# Substitutions in a minibinder against an alphaproteobacterial DNA replication protein

Target, a DNA replication protein from Alphaproteobacteria (possibly a single domain): MTAVQIPFNIPVREAFNAEDYLVTASNVEAVNWIDRWPDWRGVHCTILYGTRGCGKTHLSHVWQQKTGAKYGDLTQITTADLDQMPACLVLEDVDGLLTDIEQQEMLFHLYNWQKEKGGSLLLTAAQHPKHWSLSLPDLQSRMLAAISIEIGAPDDELLAAVIVKQFTDRQITVPQEVVNYLMLRIERSFAAARDIVSRIDTLALSRQRKITVPLVRNLLDDLPENEV

Starting binder, 90 residues: MDFLEDILQAPTLTKFQLILVQIALNEMKRAYKKKIDKEKIKEILKKLIPAFERQIKIRKEQGEDENSKDFKLLIYIYKNLQEFLKEVNQ

Predicted structure:
Amino acid sequence: MTAVQIPFNIPVREAFNAEDYLVTASNVEAVNWIDRWPDWRGVHCTILYGTRGCGKTHLSHVWQQKTGAKYGDLTQITTADLDQMPACLVLEDVDGLLTDIEQQEMLFHLYNWQKEKGGSLLLTAAQHPKHWSLSLPDLQSRMLAAISIEIGAPDDELLAAVIVKQFTDRQITVPQEVVNYLMLRIERSFAAARDIVSRIDTLALSRQRKITVPLVRNLLDDLPENEV
Amino acid sequence: MDFLEDILQAPTLTKFQLILVQIALNEMKRAYKKKIDKEKIKEILKKLIPAFERQIKIRKEQGEDENSKDFKLLIYIYKNLQEFLKEVNQ
């Protein structure tokens, strides 16, 4: 008789506060700059850029918690909304949105409005603005005038520590061999580490099994090939 | 094994040890918000701060670039340890 158990999937709320952000050589310059706010040396716009999973979103949340900033959606903001814009505004992943001229025009208006009102604007992106291929020259000059700060990818020691911390936060004991196996198989990013720990937690709960290399191997073999 | 003792005795702190100090600092901040272990927190901070001061001195004497990302990380953690001790002493 085959027993099928419905996964008991309680969403684990991400601990997303300033005290949980890990500062490394790869992000310390960005962290120090964020900590300087409101003294951004006369510049009201900062751009954090780096590859997926480098920690851009977490750092934007750190700034949001410090400042009370609101998260905007560049695709939903209209010119009628400008009078109601908060003093501190975060726009995430803007370079993916700026292939559309309407979004370029809106960002240009937001940049100018925040400057005129003495506000602050934090943008995140995958690449430095010199690589965005903008078609609106006035926006291009504004983005190049902003402060652009790179967040680099984490090194192996940091990533291993984050994996262990993620399991520890869930009160899960994990063998070192599982951590080593994951380091060989997953994308080297904080997002990937968080995602795989969550998937392993869910799988172990649903099957009431200990976390072992064979269990994790089976999980990874069921996924599309994505890295190594 | 007590990673704090390893940090206090290390001739130089590794990147991994710096991350562990940050994790410990975050846990102490959470405990302090819950008003538990205040005196233990003070004791730990009073040991860590001189250890970081020693590391800063050693790296300066070895000619490490103070604008390097690795040195900036050390200073960042040191400043946060100092700020937290000041808060706990209030």

The starting binder met the target through two helices. On helix 2, Phe16, Ile19 and Ile23 covered a patch formed by target Leu22, Glu157, Leu158, Ala161 and Lys165, while polar side chains reached target Glu19, Asp20 and the backbone of Val23. Helix 4 lay along the target stretch from Val23 to Val31. All structures and changes in binding were computed, not measured.

## Design 1: Arg30→Thr

In this binder, Arg30→Thr did not appreciably alter predicted binding. The helix 2 arginine had formed a salt bridge with target Asp20, whereas the short threonine made no consistent contact. The binder shifted and gained packing against target Glu157, Ala160 and Ala161, which may have compensated. The starting design remained the current lead.

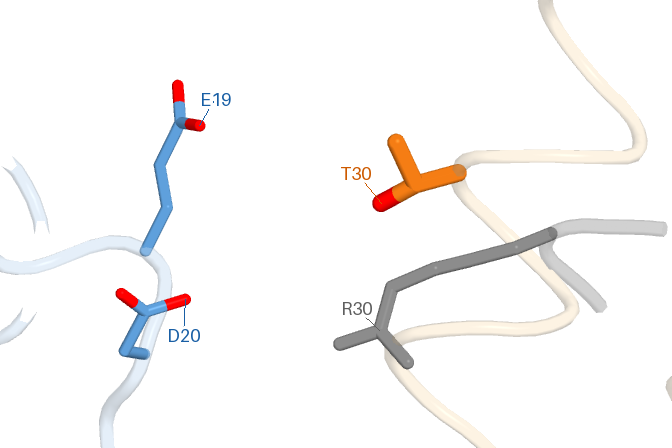
Arg30→Thr near target Glu19 and Asp20, with the old side chain in gray, the new one in orange and target residues in blue. Only one of the repeated predictions is pictured each time, with dashes for its possible hydrogen bonds; the text goes by what most predictions agree on, which may be fewer bonds.

## Design 2: Ile19→Lys

The predicted outcome for Ile19→Lys, compared with the current lead, was a large loss of binding. Isoleucine had rested against target Leu158, but the lysine variant could not be placed reliably and was dropped. The cost of burying a charge in a nonpolar patch was a likely cause.

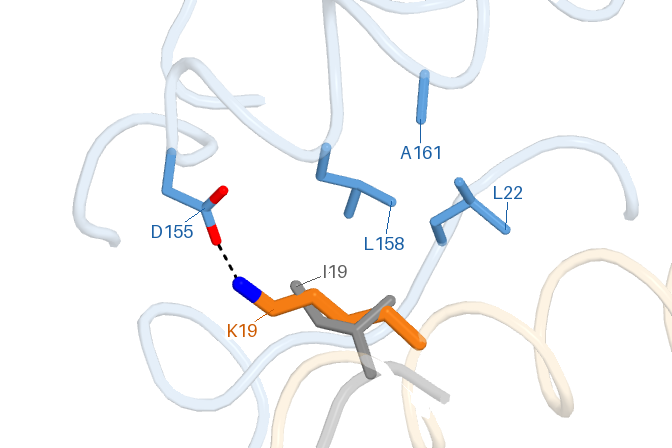
Ile19→Lys with target Leu22, Asp155, Leu158 and Ala161.

## Design 3: Ile19→Phe

Introduced into the binder, Ile19→Phe left modelled affinity about the same. The ring kept the contact with target Leu158 and also reached Thr24, Glu157 and Ala161. The site apparently had room for a larger hydrophobic group, but the extra contact brought no clear benefit, and isoleucine stayed.

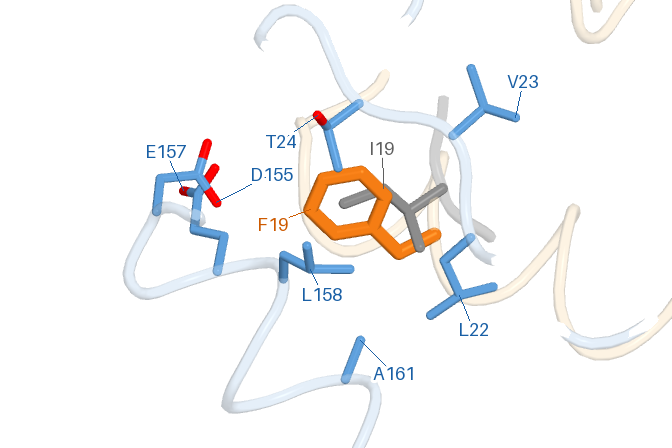
Ile19→Phe among target Thr24, Glu157, Leu158 and Ala161.

## Design 4: Gln22→Phe/Lys33→Asn

The Gln22→Phe/Lys33→Asn variant fell far below the current lead in predicted binding. On helix 2, Gln22 had hydrogen-bonded to the backbone of target Val23, and Lys33 had paired with target Glu19. Phenylalanine cannot supply that hydrogen bond, nor asparagine that charge. No dependable binding arrangement emerged, and the pair was discarded without showing which substitution was responsible.

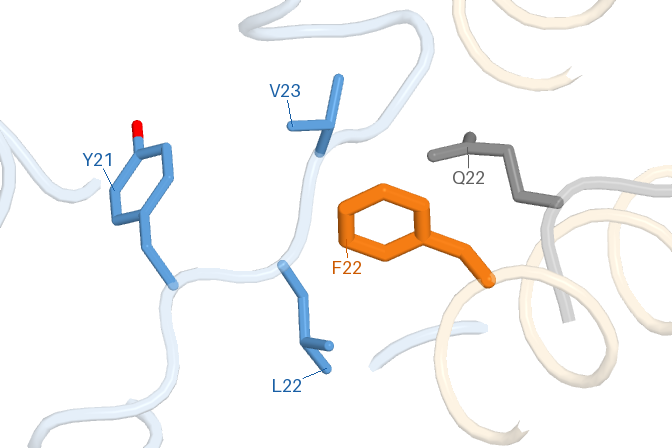
Gln22→Phe beside target Tyr21, Leu22 and Val23.

## Design 5: Tyr76→Leu

For Tyr76→Leu, computed binding was on par with that of the current lead. The helix 4 tyrosine had touched target Val23, Val28 and Val31. Leucine gave up Val28, which binder Lys69 picked up as the binder moved. An aliphatic side chain seemed adequate for this valine-rich surface, but it was not adopted.

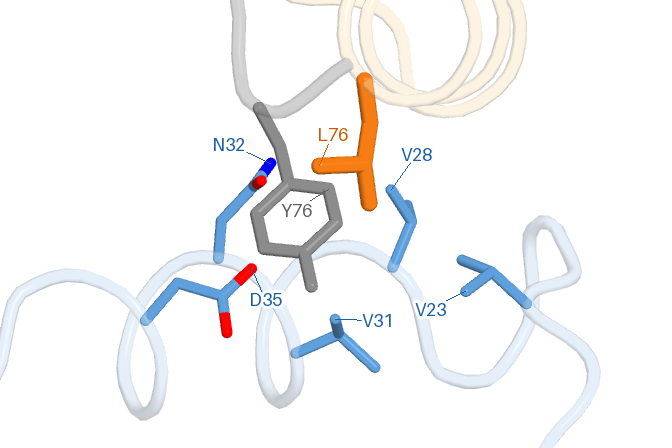
Tyr76→Leu with target Val23, Val28 and Val31.

## Design 6: Lys15→His

Lys15→His was, by prediction, probably a neutral change. The helix 2 lysine had only grazed target Asp155 and Glu157, so its charge may have contributed little. Histidine settled against target Ala25 and Glu157, and the current lead stood.

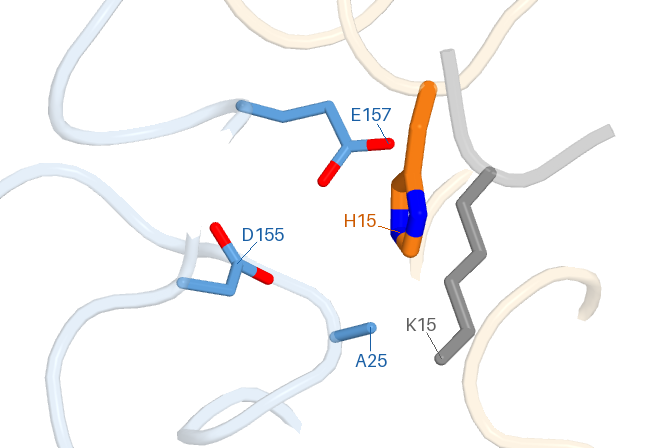
Lys15→His near target Ala25, Asp155 and Glu157.

## Design 7: Ile19→Leu

In this binder, Ile19→Leu boosted predicted binding. Position 19 exchanged its contact with target Leu158 for Glu157 and Ala161, and a shift brought binder Ile23 onto Ala161 as well. Leucine branches farther from the backbone than isoleucine, and the neutral phenylalanine result suggested that shape mattered more here than bulk. This design became the current lead.

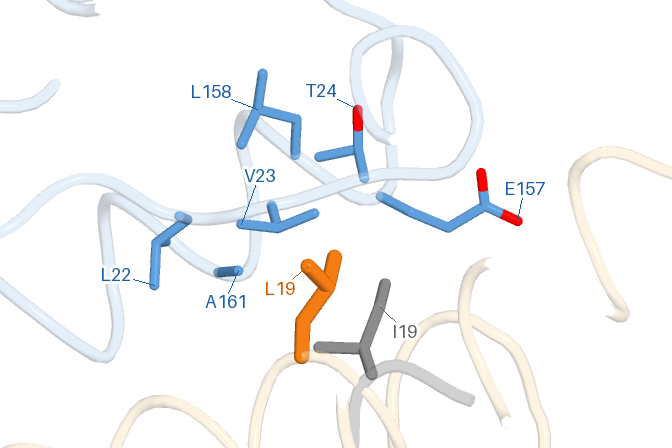
Ile19→Leu among target Leu22, Glu157, Leu158 and Ala161.

## Design 8: Arg30→Lys/Lys72→Gln

Against the current lead, the predicted outcome for Arg30→Lys/Lys72→Gln was a wash. Position 30 switched its salt bridge from target Asp20 to Asp169, staying near the like charge of target Lys165. On helix 4, Gln72 still touched target Val28 but replaced a salt bridge to Glu29 with a hydrogen bond to Asn32. These polar exchanges may have been roughly equivalent, and neither substitution was kept.

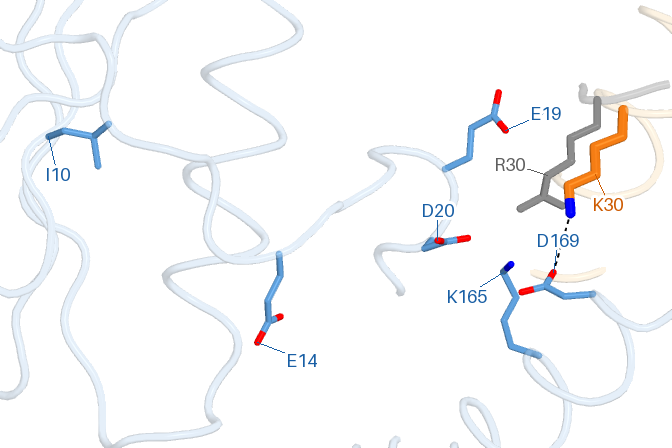
Arg30→Lys, from the paired substitution, with target Asp20, Lys165 and Asp169.

## Design 9: Arg30→Lys

Introduced alone, Arg30→Lys conserved the expected affinity. Although the binder moved, lysine reproduced both the salt bridge to target Asp20 and the proximity to target Lys165. With threonine also tolerated earlier, the position appeared permissive. Arginine was retained.

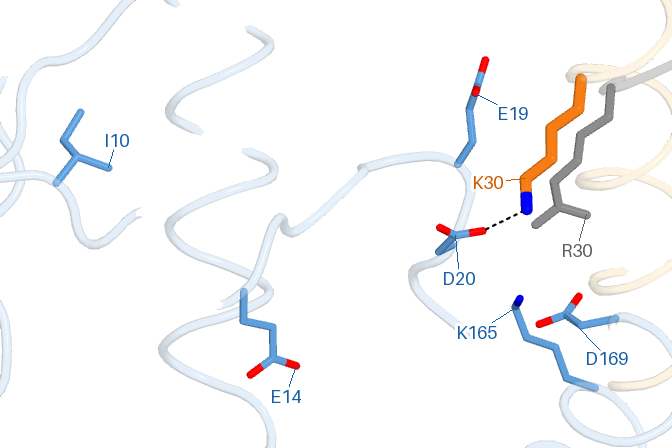
Arg30→Lys alone, with target Glu19, Asp20, Lys165 and Asp169.

## Design 10: Leu4→Phe

The Leu4→Phe variant's modelled binding paralleled that of the current lead. This helix 1 leucine had just brushed target Val4, and phenylalanine found no lasting partner. The position probably lay too far toward the rim for added bulk to help, and leucine stayed.

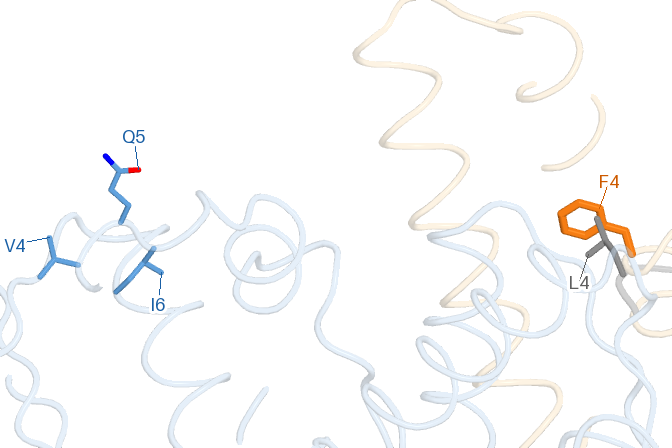
Leu4→Phe near target Val4, Gln5 and Ile6.

## Design 11: Gln22→Asn

For Gln22→Asn, predicted binding was weaker than that of the current lead. Asparagine preserved the hydrogen bond to the backbone of target Val23 but no longer packed against that residue. The binder shifted, and its Ile23, Lys69 and Lys72 lost packing against target Ala161, Glu29 and Val28, respectively. An amide one methylene shorter may have held the bond at the expense of the surrounding fit. Glutamine was kept.

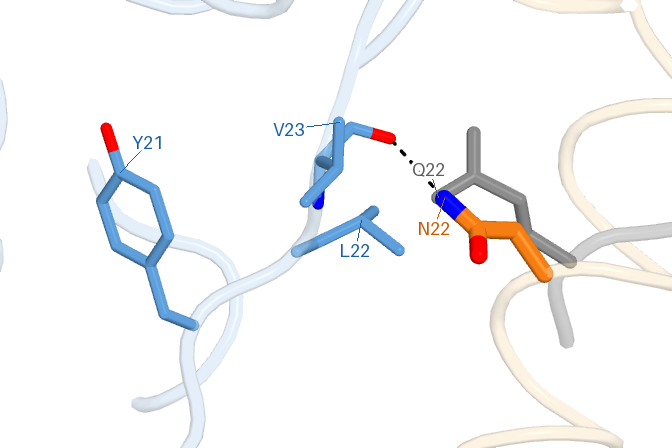
Gln22→Asn beside target Tyr21, Leu22 and Val23.

## Design 12: Gln22→Phe

Gln22→Phe was predicted to give a far worse binder. No reliable complex was obtained, plausibly because a bulky ring could neither fit against the backbone of target Val23 nor hydrogen-bond to it. The substitution was rejected. It could by itself have accounted for design 4, although that design still carried Ile19.

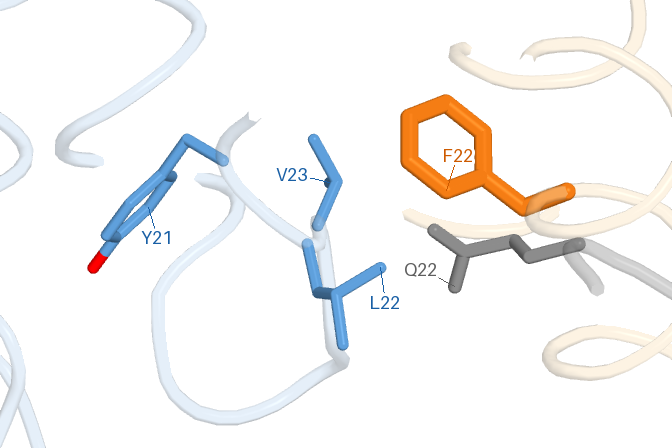
Gln22→Phe alone, with target Tyr21, Leu22 and Val23.

## Design 13: Lys15→Thr/Lys72→Phe

Together, Lys15→Thr/Lys72→Phe raised predicted binding. Thr15 maintained contact with target Glu157, while Phe72 gave up the salt bridge to target Glu29 and lay against Val28 and Asn32. As the binder repositioned, its Phe3, Leu20 and Gln22 gained contacts with target Pro7, Val4 and Leu22, respectively, and helix 4 lost some packing elsewhere. The ring may have suited the nonpolar surface of target Val28, but neither substitution was tested alone. Both were carried forward in the current lead.

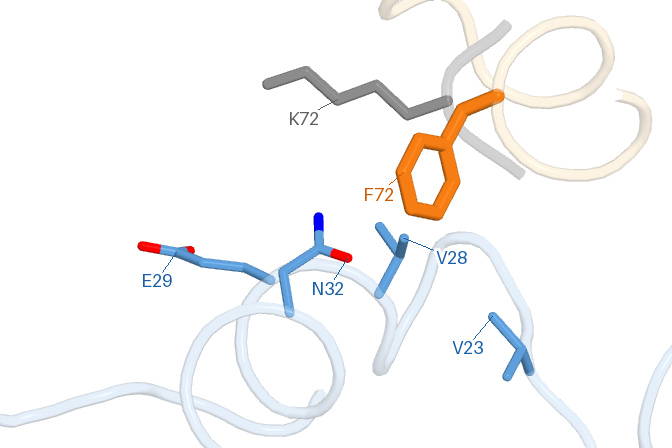
Lys72→Phe with target Val23, Val28, Glu29 and Asn32.

## Design 14: Lys69→Thr

Relative to the current lead, the computed outcome for Lys69→Thr was a large loss of binding. The helix 4 lysine had rested on target Ala25, a modest contact that did not explain why the variant could not be confidently positioned. Its charge may have complemented nearby target Asp155 and Glu157. Lysine stayed.

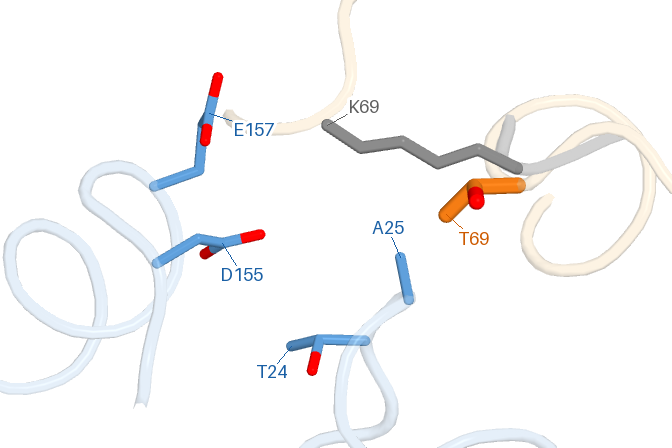
Lys69→Thr, overlaid on the earlier design's pose, with target Thr24, Ala25, Asp155 and Glu157.

## Design 15: Lys33→Glu

Introducing Lys33→Glu compromised the predicted affinity. The salt bridge to target Glu19 disappeared, and the glutamate, presumably repelled, found no stable partner. The binder gained packing around target Phe8, but its Asn26 and Glu27 lost hydrogen bonds to the backbones of target Glu19 and Ile10, respectively. The charge reversal was not kept.

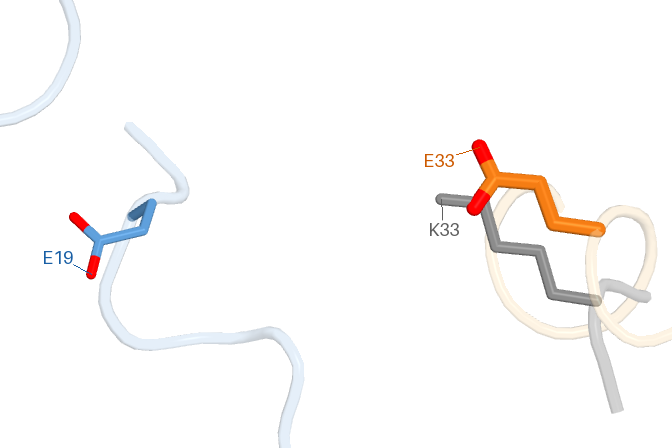
Lys33→Glu with target Glu19.

## Design 16: Leu73→Phe/Tyr76→Lys

The Leu73→Phe/Tyr76→Lys variant underperformed the current lead in modelled binding. On helix 4, Phe73 kept the contact with target Val23 and added Thr24. Where Tyr76 had packed against target Val23, lysine only skimmed Val23, Val31 and Asp35. Lost hydrophobic cover would fit the earlier tolerance of Leu76, but the phenylalanine could also have contributed. Both substitutions were dropped.

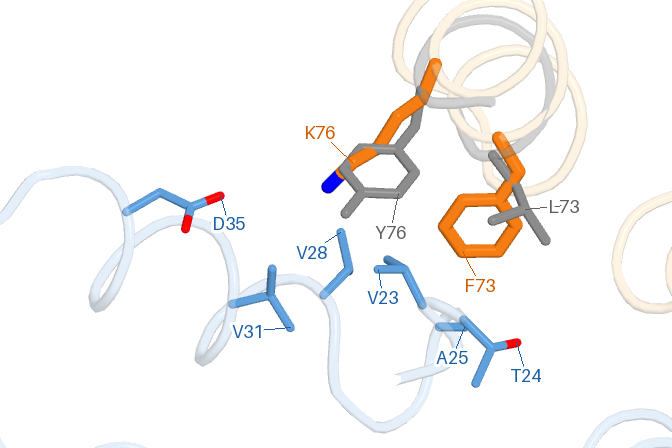
Leu73→Phe/Tyr76→Lys with target Val23, Thr24, Val31 and Asp35.

## Design 17: Asn26→Gln

In this binder, Asn26→Gln strengthened predicted binding. The helix 2 asparagine had hydrogen-bonded to the backbone of target Glu19. Glutamine instead lay against target Asp20 and hydrogen-bonded to Lys165, its extra length apparently letting it span two segments of the target. Elsewhere, binder Phe3 moved from target Pro7 to Ala3, Val4 and Gln5. The substitution was kept.

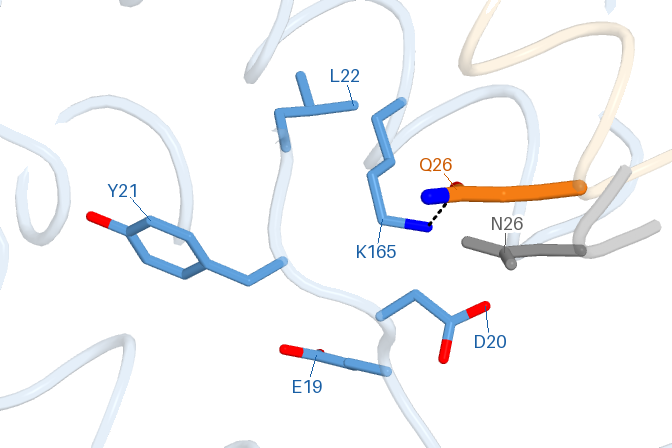
Asn26→Gln with target Glu19, Asp20 and Lys165.

## Lys15→Thr/Ile19→Leu/Asn26→Gln/Lys72→Phe

Design 17 was the best overall, with a confidently modelled interface and predicted binding far better than that of the start.

Final binder: MDFLEDILQAPTLTTFQLLLVQIALQEMKRAYKKKIDKEKIKEILKKLIPAFERQIKIRKEQGEDENSKDFFLLIYIYKNLQEFLKEVNQ

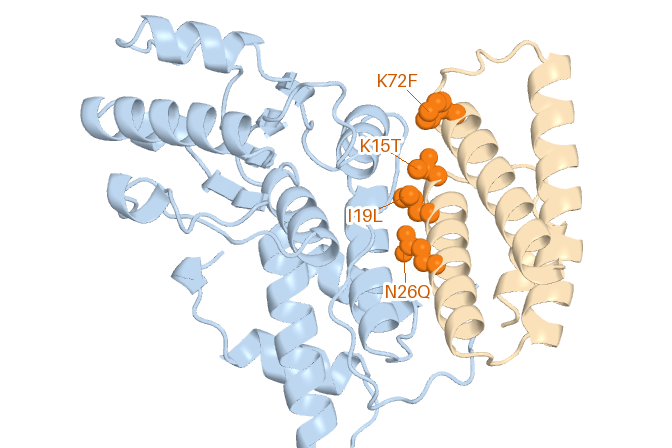
The whole final complex, with the target in pale blue, the binder in pale orange and side chains that differ from the start as orange spheres.

## What the predictions favored

Binder helix 2 carried most of the final interface. Its Phe16, Leu19, Leu20 and Ile23 covered the target helix from Glu157 to Thr168, while binder Met28, Ala31 and helix 3's Ile44 gathered around target Phe8. Of these binder positions, only 19 was varied, and the predictions favored leucine over isoleucine or phenylalanine.

Beside that core, they favored glutamine at binder position 22, to pack and hydrogen-bond at target Val23, and at 26, to reach target Lys165. Lysine was preferred at binder positions 33 and 69, although only Lys69 made salt bridges in the final model, to target Asp155 and Glu157. Binder Phe72 was favored together with Thr15, position 76 accepted tyrosine or leucine, and positions 4 and 30 tolerated the substitutions tried.

The predictions argued most strongly against lysine at binder position 19, phenylalanine at 22 and threonine at 69. They also disfavored a shorter amide at 22, an acid at 33, and the pairing of Phe73 with Lys76.